Tuning a minibinder against a periplasmic heavy metal sensor

The target is a periplasmic heavy metal sensor from an Acidobacteriota bacterium, or possibly one domain of it. The binding site spans several helices and adjoining loops, mixing hydrophobic and charged side chains.

Target sequence: MNKLLLVGFAWTTFLTSGLQHPASGQHQHTAPRTPSQAGEAQAAHHSFLDQERAAIERGEGFGMAMVADRNGYPGPKHVLELTAELQLTPEQQTAIEKLFAQMKAEALARGKELLLAEAQLDQMFAEGRPEPELQQQTNRVASLRGELRWVHLSAHLAARKLLTPQQLATYQHFRYAAHSVAPAFGAIE

The starting binder has 65 residues and two helices: MSDMEEFRMMMMMYILANAMIDRYEREERERKKRRRRASREEREMYRMLKRMRKPLKRFVEIYAW

All structures and outcomes here are computed predictions, with no experimental check. Each variant mutates the current lead, the best binder so far, and is compared with it.

1. Can Arg23 to His, Ile62 to Asp and Ala64 to Gln be regarded as beneficial? No, together they are predicted to be inconsequential. In the first helix, His23 gives up arginine's salt bridge to target Glu40. Near the binder's C-terminus, Asp62 gains a salt bridge to target Arg175, and Gln64 hydrogen-bonds to target Glu60. Gains and losses may cancel, and the starting design remains the lead.

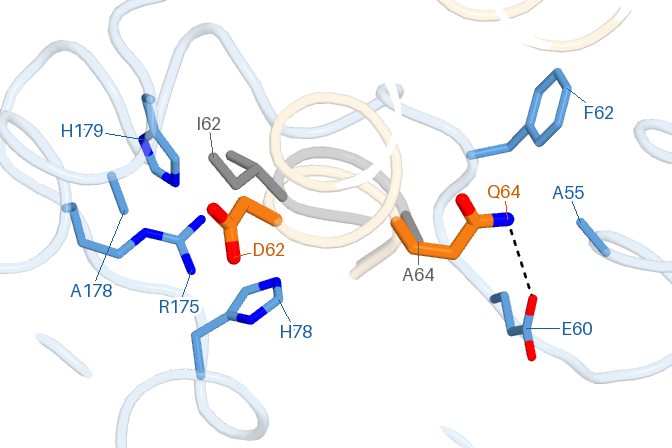
Ile62 to Asp and Ala64 to Gln near target Glu60, His78 and Arg175, with old side chains gray, new ones orange and target residues blue. Only one of the repeated predictions is pictured each time, with dashes for its possible hydrogen bonds; the description keeps to bonds found in a majority of the models.

2. With Glu6 to Asp, Phe59 to Tyr and Tyr63 to Phe, does the binder hold on as well as before? No, it is predicted to hold on less well. The shorter Asp6 loses the salt bridge to target Arg70. In the second helix, Tyr59 trades target Met66 for Val181, while Phe63 leaves target Asp69, Arg70 and His179 and meets Tyr176. A looser grip around Met66 and Arg70 may be why, and the variant is dropped.

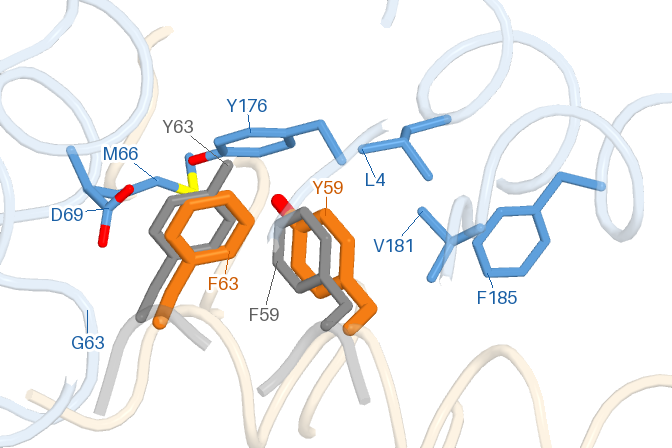
Tyr63 to Phe and Phe59 to Tyr near target Met66, Asp69, Tyr176 and Val181.

3. Do Met9 to Gln, Arg23 to Leu and Phe59 to Asn cost us anything? Yes, predicted binding drops. Gln9 finds target Trp11, but Leu23 cannot form a salt bridge with target Glu40, and the small, polar Asn59 leaves target Met66 for Ser180 and Val181. The binder shifts, also breaking its Arg8 salt bridge to target Glu52. No single culprit is isolated, and none of these mutations stays.

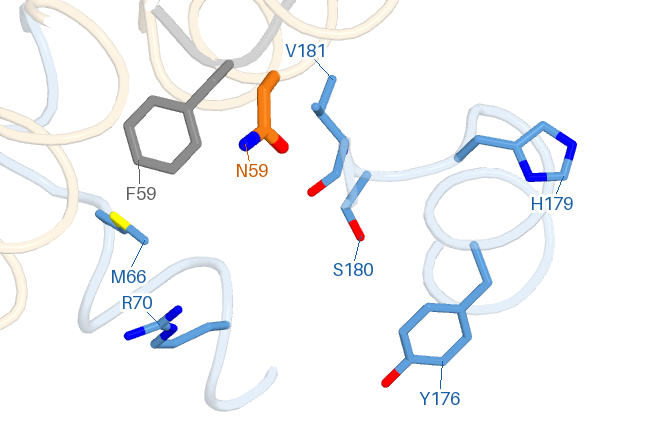
Phe59 to Asn near target Met66, Ser180 and Val181.

4. Would Arg8 to Met, Ala19 to Met and Met45 to Phe leave the design binding any differently? Essentially no, by prediction. Met8 still lies against target Phe48 but loses the salt bridge to Glu52. Met19 reaches target Glu40, Ala43 and Ala44, where alanine only grazed Glu40, and Phe45 moves from target Phe14 to Leu15. New packing may offset the lost charge pair. The lead stands.

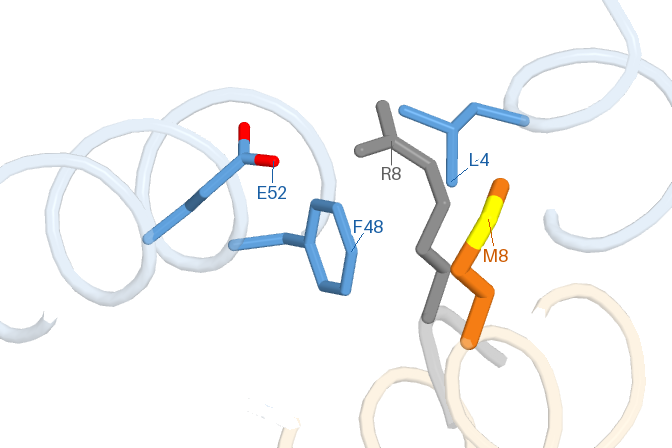
Arg8 to Met beside target Phe48 and Glu52.

5. Does binding get worse or better with Met12 to Phe? Better, according to the prediction, and this becomes the current lead. Both side chains sit in the first helix against target Ala44, His45 and Phe48, so the contacts alone do not explain the gain. A broad, rigid ring may fill the space more snugly than flexible methionine.

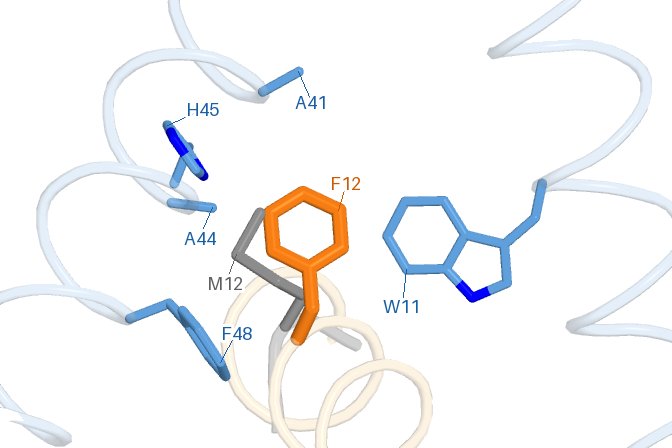
Met12 to Phe beside target Ala44, His45 and Phe48.

6. Do Met11 to Lys, Ala19 to Ile and Trp65 to Asn damage binding? They don't; predicted binding improves, and all three carry forward. Lys11 keeps methionine's packing against target Phe48 and Phe62, while its polar tip adds a hydrogen bond to Gln51. Ile19 covers target Glu40, Ala43 and Ala44, which alanine scarcely reached. The terminal Asn65 touches only target Lys77, giving up tryptophan's broad footprint and backbone hydrogen bond to target His156. The binder also repositions, so credit belongs to the set.

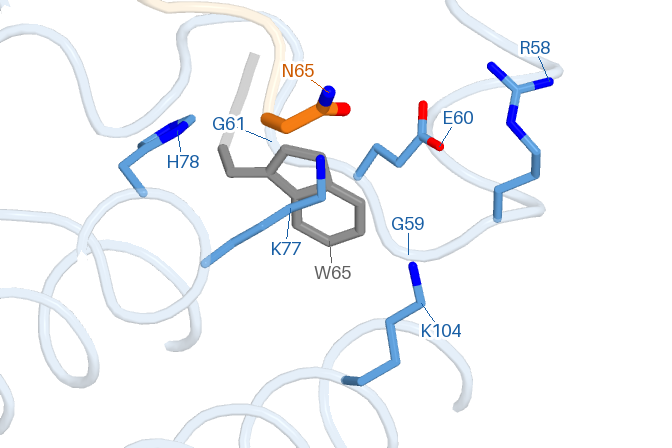
Trp65 to Asn near target Glu60, Lys77 and His78.

7. Can Phe12 to Met, Ile19 to Ala and Asn65 to Trp be considered beneficial? No, they are predicted to be strongly detrimental and are discarded. Met12 still packs around target Ala44 and His45, but Ala19 loses target Ala43 and Ala44. Trp65 regains most of its old footprint, including target Phe100 and Met103, so more contact need not mean a better design. Of the accepted mutations only Lys11 remains here, suggesting it cannot sustain the gains alone.

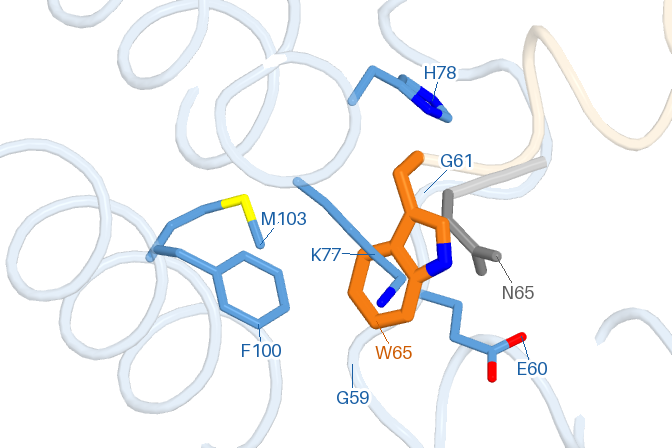
Asn65 to Trp near target Lys77, His78, Phe100 and Met103.

8. Does the Glu41 to Met variant hold onto the target as well as before? Yes, just as well in the model. Neither side chain at this second-helix position makes lasting contact with the target, which probably explains the indifference. New contacts elsewhere, with target Leu4 and Leu5, bring no clear benefit, so Glu41 stays.

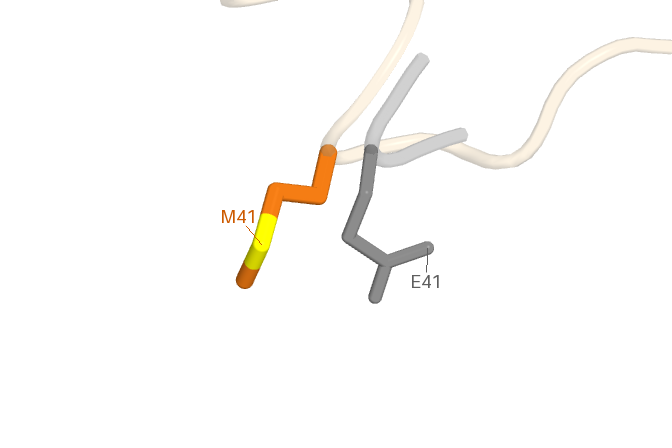
Glu41 to Met, with no target residue close enough to draw.

9. Does Ala17 to Ile cost us anything? No, predicted binding holds. Alanine only brushes target Trp11, and the larger isoleucine finds no stable partner. Nearby, binder Leu16 and Met20 lose some packing, while binder Leu56 picks up target Phe185. Extra bulk seems to offer little here, and Ala17 stays.

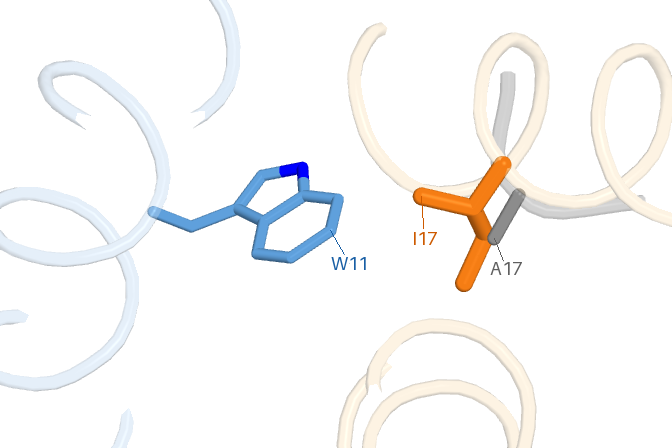
Ala17 to Ile near target Trp11.

10. Would Ile62 to Met leave the design binding any differently? Yes, it is predicted to bind more strongly and becomes the current lead. At the end of the second helix, Met62 keeps the packing and backbone hydrogen bond with target Arg175, swaps target His179 for Tyr176, and restores a backbone hydrogen bond to target His78 lost in variant 6. An unbranched, flexible side chain may let this end settle more comfortably.

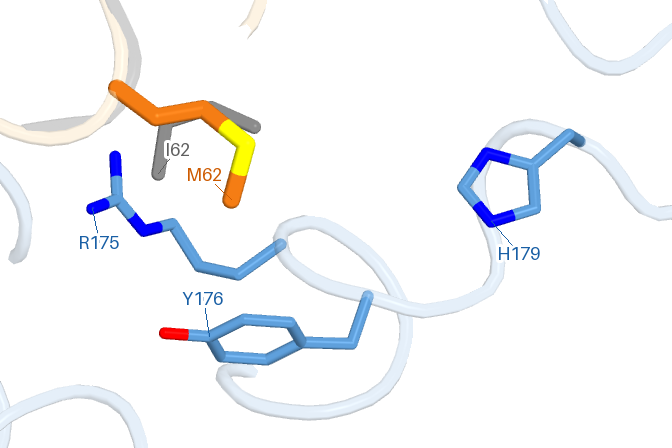
Ile62 to Met beside target Arg175, Tyr176 and His179.

11. Is binding worse or better with Asp3 to Tyr, Met4 to Asp and Phe7 to Tyr? Worse, the prediction says, so the lead stands. At the start of the first helix, Tyr3 keeps its packing but loses aspartate's salt bridge to target Arg70 and hydrogen bond to the Val67 backbone. Asp4 hardly reaches target Gly63, Met64 and Arg149, where methionine rested. Tyr7 keeps target Phe62 and Gly63, so positions 3 and 4 are the likelier causes.

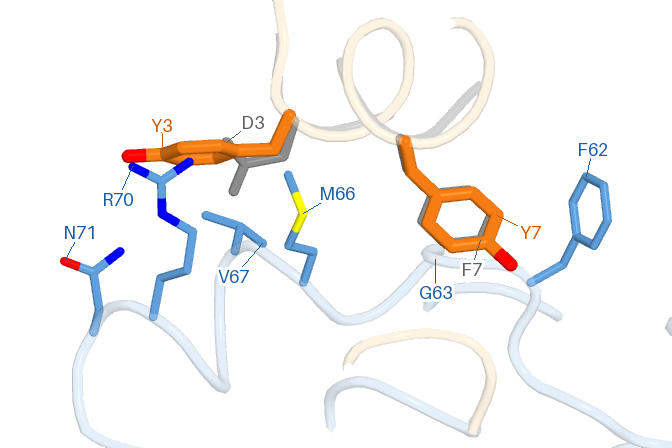
Asp3 to Tyr and Phe7 to Tyr near target Phe62, Gly63, Val67 and Arg70.

12. Does Met13 to Tyr damage binding? It doesn't; predicted binding is stable. Tyrosine stays against target Trp11, loses target Gly8 and adds a hydrogen bond to target Thr12. That looks like an even exchange, and the lead keeps Met13.

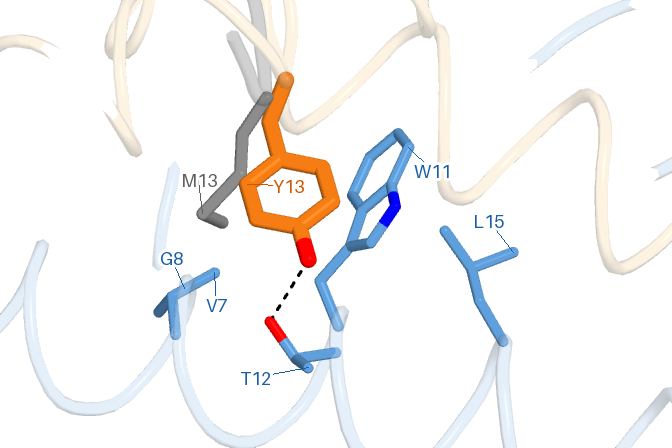
Met13 to Tyr beside target Gly8, Trp11 and Thr12.

13. Can Ile19 to Arg be regarded as beneficial? No, it is inconsequential in the model, and Ile19 stays. Arginine forms a salt bridge with target Glu40 while still lying across Ala43 and Ala44. Its long carbon stem may stand in for isoleucine, suggesting that covering this patch matters more than charge.

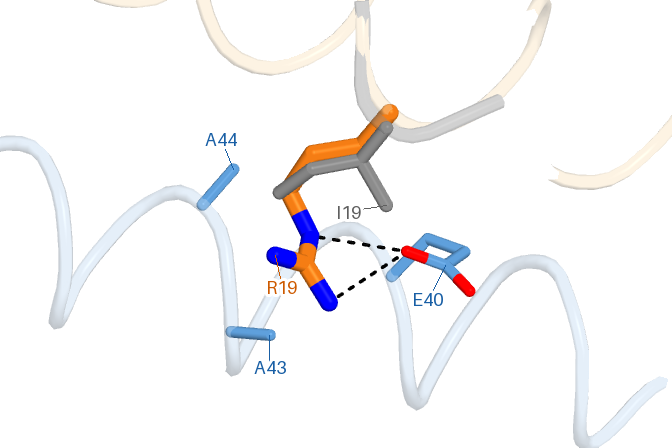
Ile19 to Arg beside target Glu40, Ala43 and Ala44.

14. With Glu6 to Asn, Leu16 to Val and Ala17 to Phe, does the binder hold on as well as before? No, its predicted hold weakens, and the variant is dropped. Neutral Asn6 loses target Met66 and the Arg70 salt bridge. The shorter Val16 leaves target Trp11, Glu40 and Ala44 for Phe14, and Phe17 loses alanine's contact with Trp11. As the binder shifts, its Leu49 and Met52 also leave that tryptophan. Disruption of this hydrophobic cluster plausibly contributes.

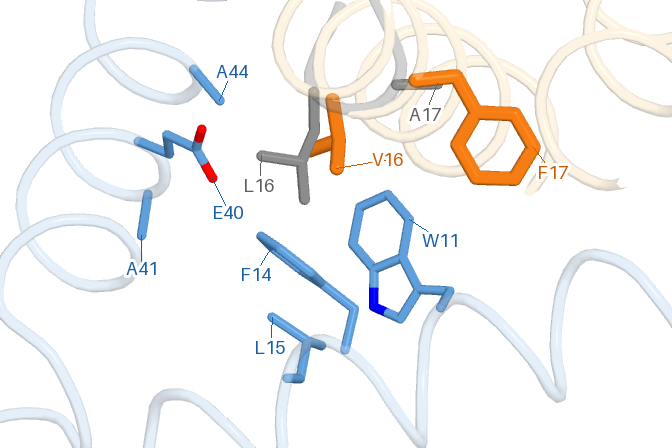
Leu16 to Val and Ala17 to Phe near target Trp11, Phe14, Glu40 and Ala44.

15. Does Phe7 to Tyr alone cost us anything? No, modelled binding holds. The ring still rests on target Phe62 and Gly63 and now touches Met66 too. The hydroxyl appears tolerated, which supports blaming the other mutations in variant 11. With no clear gain, Phe7 stays.

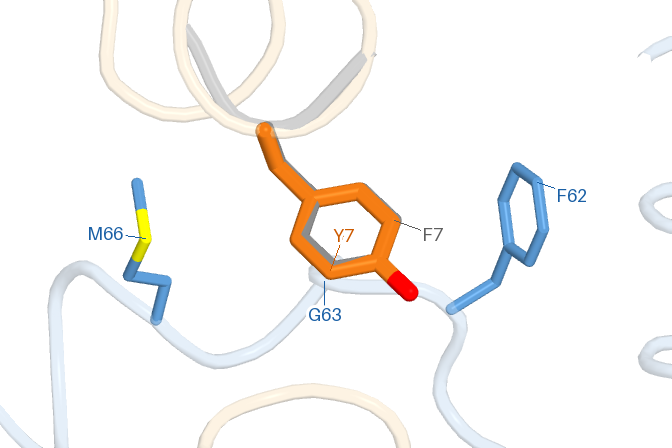
Phe7 to Tyr beside target Phe62, Gly63 and Met66.

The best design is variant 10, carrying Met11 to Lys, Met12 to Phe, Ala19 to Ile, Ile62 to Met and Trp65 to Asn. It is predicted to bind far better than the start, with a confidently modelled interface.

Final sequence: MSDMEEFRMMKFMYILANIMIDRYEREERERKKRRRRASREEREMYRMLKRMRKPLKRFVEMYAN

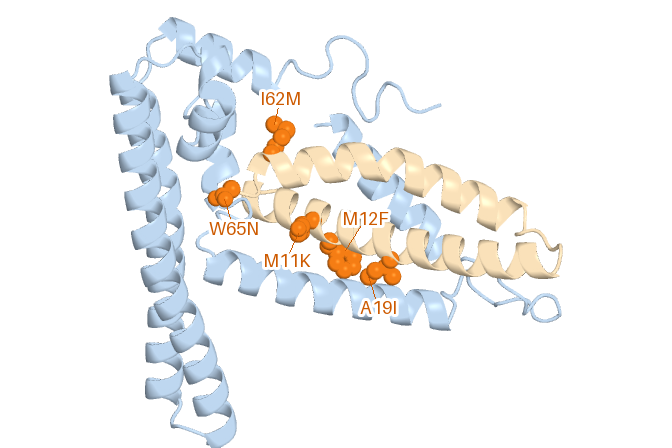
The final complex, with the target pale blue, the binder pale orange and side chains that differ from the start as orange spheres.

So what does this target want? Along the binder's first helix, the predictions favor acidic Asp3 and Glu6 facing target Arg70, with hydrophobic Met4 and either Phe or Tyr at position 7 beside target Gly63. Farther along, they favor Phe12 against target Ala44 and His45, and Leu16 against target Trp11. Lys11, reaching target Gln51, and Ile19, covering target Ala43 and Ala44, succeed as part of a set, and arginine serves equally at 19.

At the other end, the predictions favor flexible Met62 against target Arg175 and Tyr176, with Phe59 and Tyr63 retained on target Met66 and a small, polar Asn65 at the tip.

They argue against shortening or neutralizing the acids facing Arg70, shrinking the side chains at 4, 16 or 19, moving position 59 off Met66, or restoring Trp65, although each warning comes from combined mutations. The support from single mutations is clearest for Phe12 and Met62, both of which refine contacts the binder already makes.